Q: The target is a DUF427 domain-containing protein from Enterobacterales: MSDLVSASGKPVKIPGPDHPITLTRYPARVVVRAAGQTLADSRNVLILQEATYPPVFYFPREDVNRALLQKNEHVSYCPYKGDCSYFSLVLNGEQEANVAWSYEMPYNAVVAIKDHLAFYPDKVTEIRTEA

The starting binder is a nanobody: EVQLVESGGGVVQPGGSLRLSCAASGFTSSIYGDYWYRQAAGIERELIAAILSDGTIRYVDSVKGRFTISRDNSENTMYLQMNSLRAEDTGLYYCARYSLYSDSSSSSRRVVMSWGQGTLVTVSS

Where do they meet?

A: The structures here are models, and every verdict on binding is a prediction drawn from them, not a measurement. Numbering runs sequentially along each chain, without an antibody scheme.

The site has two main parts. A target loop containing Thr52, Tyr53, Pro54 and Pro55 offers a packing surface to the binder's Tyr35, Leu47, Arg58 and Tyr98. A target strand running from Glu126 to Glu130 pairs, backbone to backbone, with the binder's third hypervariable loop, CDR3, and presents the positively charged Arg128. Each candidate is made from, and compared with, the working design, meaning the best so far.

Q: What does Tyr98Lys/Ser108Glu, in CDR3, do?

A: It is predicted to destabilize the complex greatly. In the starting binder, Tyr98 lies against target Pro54 and Pro55, while Ser108 hydrogen-bonds to target Arg128. The candidate has no reliable placement, so its contacts are unknown. Lysine is probably a poor substitute for an aromatic ring against prolines, but either mutation could be responsible.

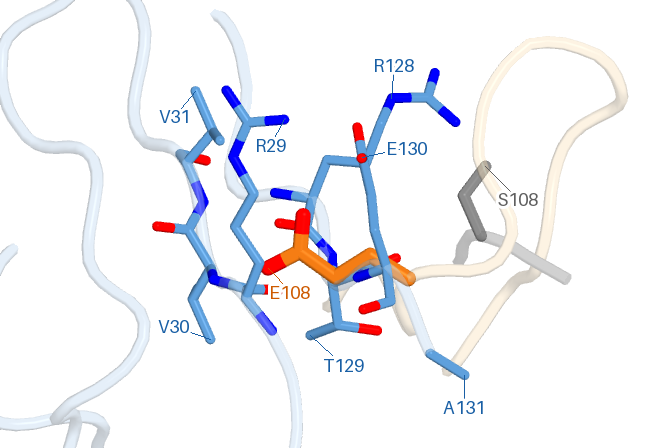
Ser108Glu is overlaid on the earlier pose near target Arg128 and Glu130, with the old side chain gray, the new one orange and target residues blue. Here and below, any dashes link polar atoms that lie close in one sampled model; the discussion ignores those that don't recur across predictions.

Q: How about Arg58Lys/Ser107Asp?

A: The modelled interface deteriorates sharply. Binder Arg58, in CDR2, rests on target Thr52, and Ser107, in CDR3, only grazes target Thr129 and Ala131. With both replaced, the docking becomes uncertain. Lysine keeps the charge but lacks arginine's flat guanidinium group, which may matter, although the added aspartate could also contribute.

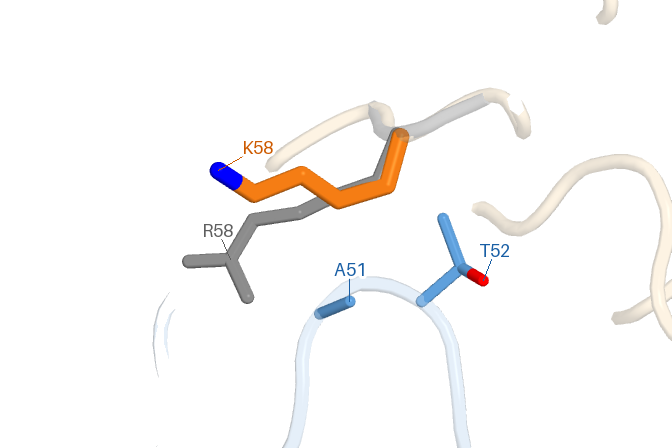
Arg58Lys is superimposed on the earlier pose beside target Ala51 and Thr52.

Q: And Val111Leu alone?

A: It is predicted to impair binding severely. This CDR3 valine forms a backbone hydrogen bond with target Ile127 and nestles against both that residue and target Pro121. Leucine is also hydrophobic and just a carbon larger, yet no dependable arrangement emerges for this sequence. The contacts do not explain so large a loss.

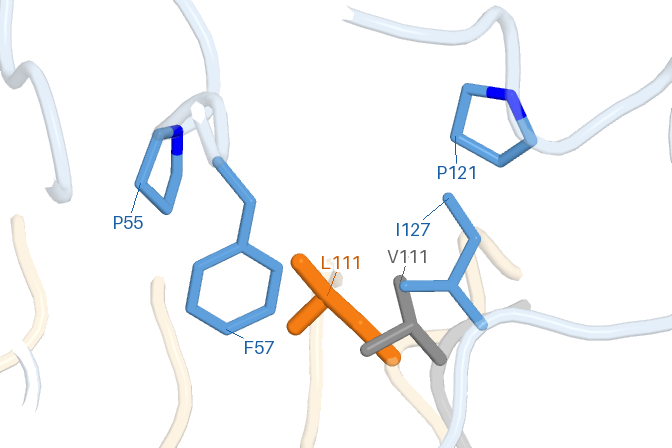
Val111Leu appears among target Pro55, Phe57, Pro121 and Ile127.

Q: What if it is paired, as Ile57Thr/Val111Leu?

A: Again the modelled interface deteriorates greatly. Binder Ile57, in CDR2, has no lasting target contact, and the candidate cannot be placed well enough to tell whether its Leu111 meets target Ile127. The smaller, more polar threonine provides no rescue.

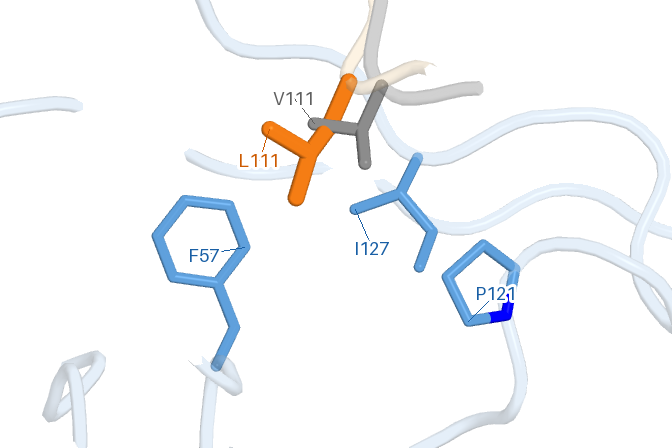
Val111Leu is shown with target Phe57, Pro121 and Ile127.

Q: How does Ala50Leu/Arg110Ser fare?

A: It is predicted to impair binding heavily, leaving no trustworthy pose. Ala50, in CDR2, brushes target Thr52, and Arg110, in CDR3, lies across target Glu126 and Arg128 despite sharing the latter's charge. Leucine might crowd the loop, or serine might sacrifice packing along the strand.

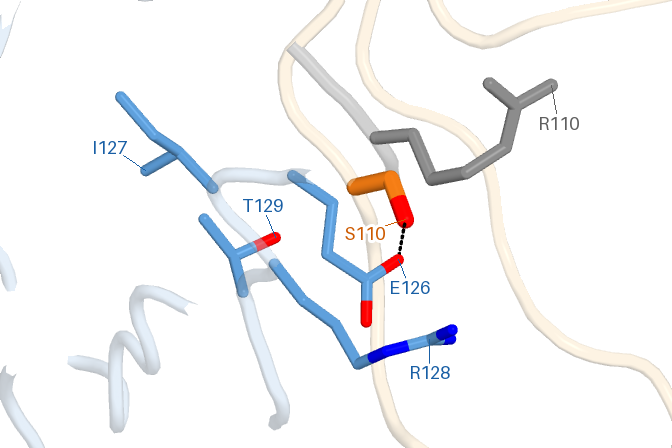
Arg110Ser is drawn beside target Glu126 and Arg128.

Q: What happens with Arg58Thr?

A: A large destabilization of the complex is predicted. The binder gives up the arginine lying against target Thr52, and its orientation becomes unclear. This single mutation shows that position 58 matters in the model, plausibly because threonine cannot cover the same surface.

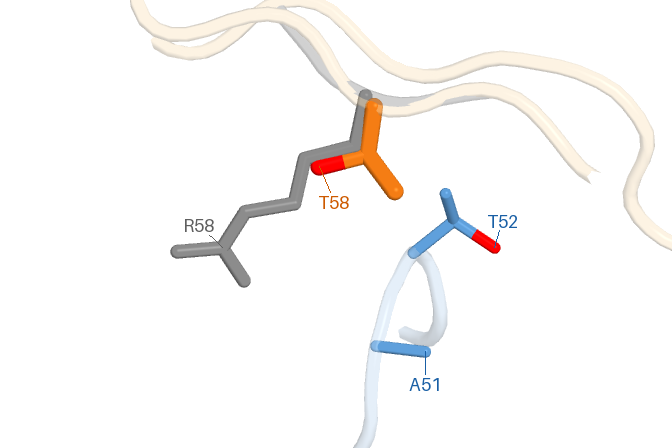
Arg58Thr is laid over the earlier pose next to target Ala51 and Thr52.

Q: What about Asp103Glu/Ser105Gly, in CDR3?

A: The modelled interface improves, and this becomes the working design. Binder Glu103 keeps the salt bridge that aspartate makes with target Arg128, while position 105 has no steady partner before or after. A longer acid or a more flexible loop might help, but the contacts do not say which.

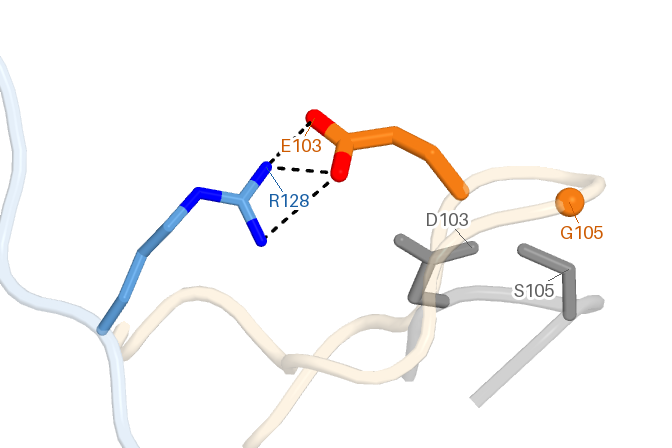
Asp103Glu and Ser105Gly are shown with target Arg128.

Q: And Tyr35Val/Arg110Glu?

A: This pair is predicted to destabilize the complex markedly. Tyr35, in CDR1, leans on target Pro54, and binder Arg110 on target Arg128. Glutamate would seem to relieve the repulsion between those arginines, yet the candidate finds no convincing placement. Losing the aromatic ring may outweigh any benefit, or glutamate may itself be unsuitable.

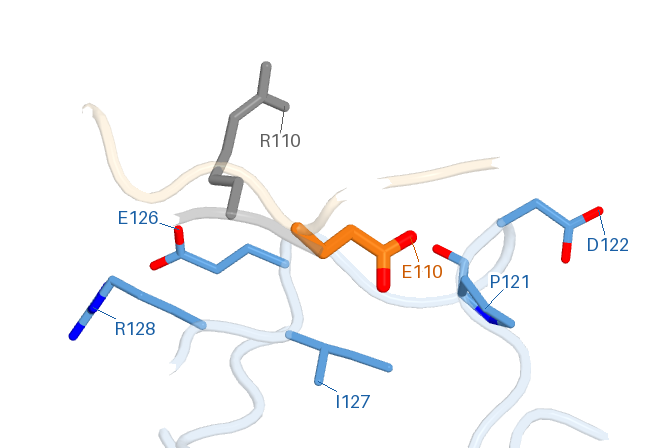
Arg110Glu appears near target Glu126, Ile127 and Arg128.

Q: What does Tyr32Leu, in CDR1, do?

A: It is predicted to improve binding greatly and is carried forward. The tyrosine hydrogen-bonds to target Tyr26 and presses against target Pro55, whereas leucine only skims that proline. Binder Leu47, in the framework, also loses its contact with target Tyr53. These losses do not explain the gain, though a smaller side chain may let the binder settle more comfortably.

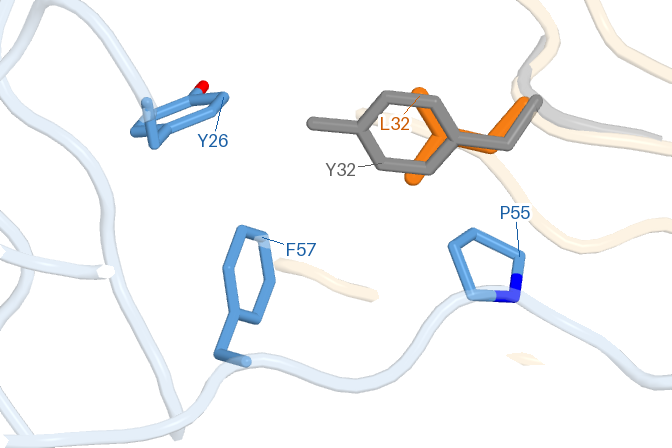
Tyr32Leu is drawn with target Tyr26, Pro55 and Phe57.

Q: How does Leu100Trp/Arg109Gly, in CDR3, compare?

A: The modelled interface deteriorates substantially. Binder position 100 trades packing against target Thr129 for a hydrogen bond, and Gly109 retains the backbone bond to that threonine. Binder Leu47 regains target Tyr53, but binder Leu52, Arg58 and Ser108 lose interactions with target Gln49, Ala51 and Arg128, respectively. Tryptophan's bulk or glycine's flexibility may shift the whole fit.

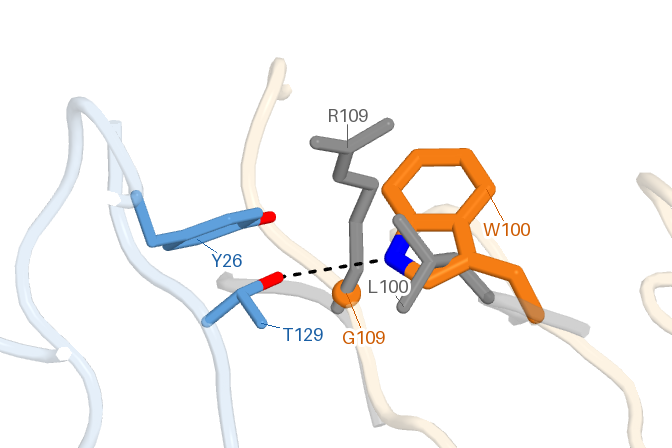
Leu100Trp and Arg109Gly appear with target Tyr26 and Thr129.

Q: And Arg58Ala/Arg109Gly?

A: Binding is predicted to be badly impaired, with no clear docking. In the working design, Arg58 spans target Pro20, Ala51 and Thr52, which alanine probably cannot do. Glycine can still form binder Arg109's backbone bond to target Thr129, but may loosen the pairing. Neither effect is isolated here.

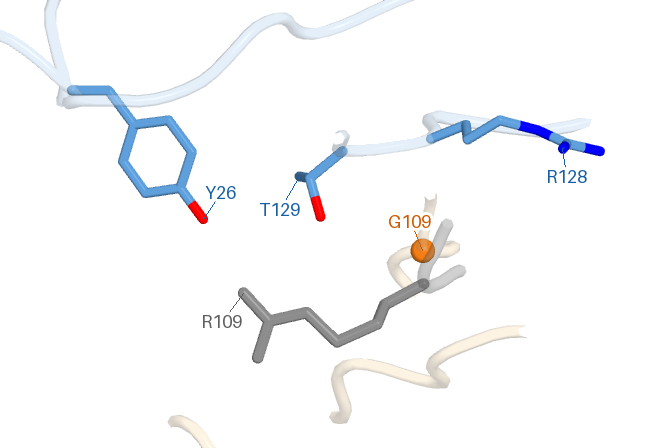
Arg109Gly is shown near target Tyr26, Arg128 and Thr129.

Q: What comes of Ser106Gln/Met113Leu, in CDR3?

A: It is predicted to destabilize the complex. Binder Met113 sits against target Pro54, and binder Ser106 lightly touches target Arg128. Neither replacement holds a contact, although binder Leu47 again meets target Tyr53. The loss of methionine's long, flexible reach is a plausible cause, but glutamine may contribute.

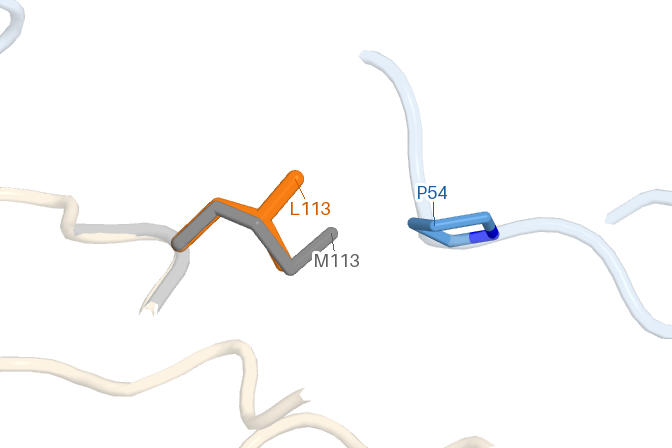
Met113Leu is drawn beside target Pro54.

Q: How about Ser108Arg alone?

A: The modelled interface deteriorates steeply. Binder Ser108 hydrogen-bonds to target Arg128, and with arginine there the binder's position is unresolved. A bulky positive side chain beside another likely brings both crowding and repulsion.

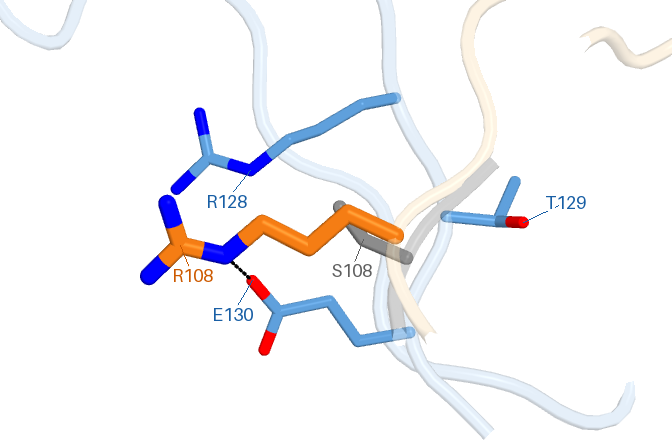
Ser108Arg appears with target Arg128, Thr129 and Glu130.

Q: What does Tyr101Val/Val111Leu, in CDR3, do?

A: It is predicted to stabilize the complex and becomes the working design. Binder position 101 has no consistent target contact either way. Leu111 keeps valine's backbone bond and packing with target Ile127 but drops its contact with target Phe57, while binder Leu32 settles against target Pro55. Since Val111Leu fares so poorly earlier, its effect appears to depend on context, whether from Tyr101Val or the mutations already adopted.

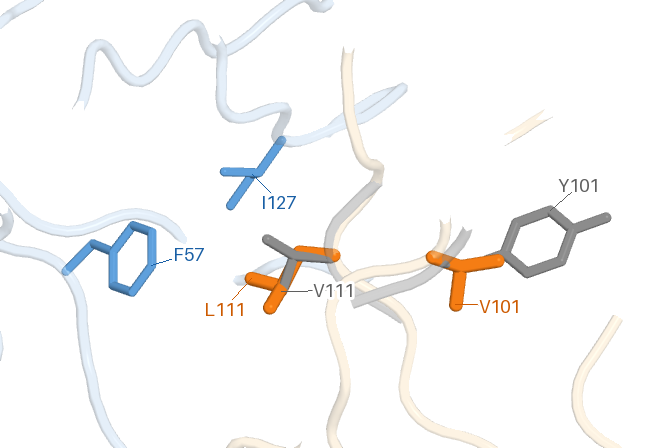
Tyr101Val and Val111Leu are shown with target Phe57 and Ile127.

Q: And Glu103Asp?

A: Predicted binding is essentially unchanged, so the working design keeps Glu103. Both acids form the salt bridge with target Arg128, suggesting that length matters little here. This hints that Ser105Gly contributes to the earlier gain, though the surrounding sequence now differs.

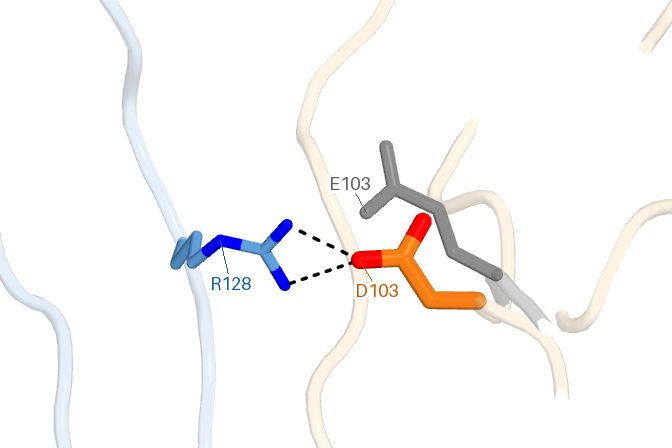
Glu103Asp is drawn next to target Arg128.

Q: What about Tyr35Lys/Ser106Leu?

A: It is predicted to impair binding drastically, and no credible pose remains. Binder Tyr35 covers target Pro54, while binder Ser106 now has no regular partner. Losing the ring is the likelier cause, as it may be with Tyr35Val, although neither tyrosine mutation appears alone.

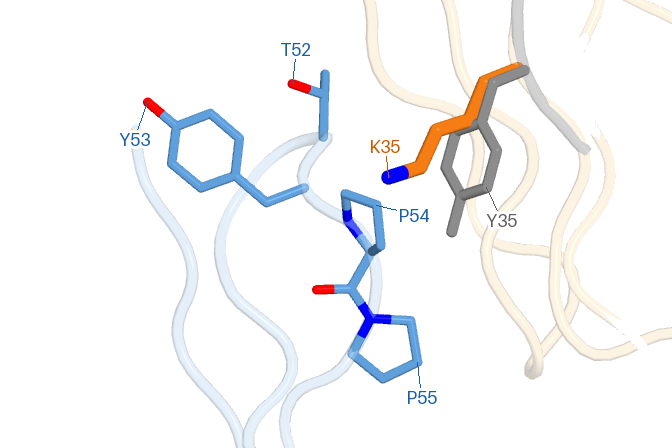
Tyr35Lys is overlaid on the earlier pose near target Thr52, Tyr53, Pro54 and Pro55.

Q: Which design is best overall?

A: The one carrying Tyr32Leu/Tyr101Val/Asp103Glu/Ser105Gly/Val111Leu. Its interface is modelled with confidence, and its predicted binding is far better than the starting binder's.

Its sequence is: EVQLVESGGGVVQPGGSLRLSCAASGFTSSILGDYWYRQAAGIERELIAAILSDGTIRYVDSVKGRFTISRDNSENTMYLQMNSLRAEDTGLYYCARYSLVSESGSSSRRLVMSWGQGTLVTVSS

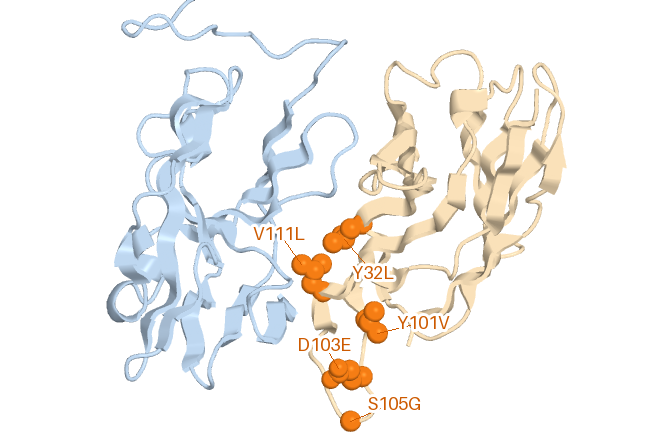
The whole final complex shows the target in pale blue, the binder in pale orange and the changed side chains as orange spheres.

Q: What does this target want from a binder?

A: At the target loop, the predictions favor aromatic binder residues Tyr35 and Tyr98 and flexible Met113 against the prolines, though that evidence comes from paired mutations. Single mutations support leucine over tyrosine at binder position 32, and the binder's long Arg58 across target Pro20, Ala51 and Thr52.

Along the strand, the predictions favor backbone pairing from binder positions 109 and 111 to target Thr129 and Ile127, with valine or leucine at 111 depending on context. Target Arg128 is well served by either acid at binder position 103 and a small hydrogen-bonding serine at 108.

They argue against shortening binder Arg58 or putting arginine at 108 and, less certainly, against lysine facing the prolines, bulk at 50 or 100, glycine at 109, and replacing Arg110 merely because it sits near a like charge.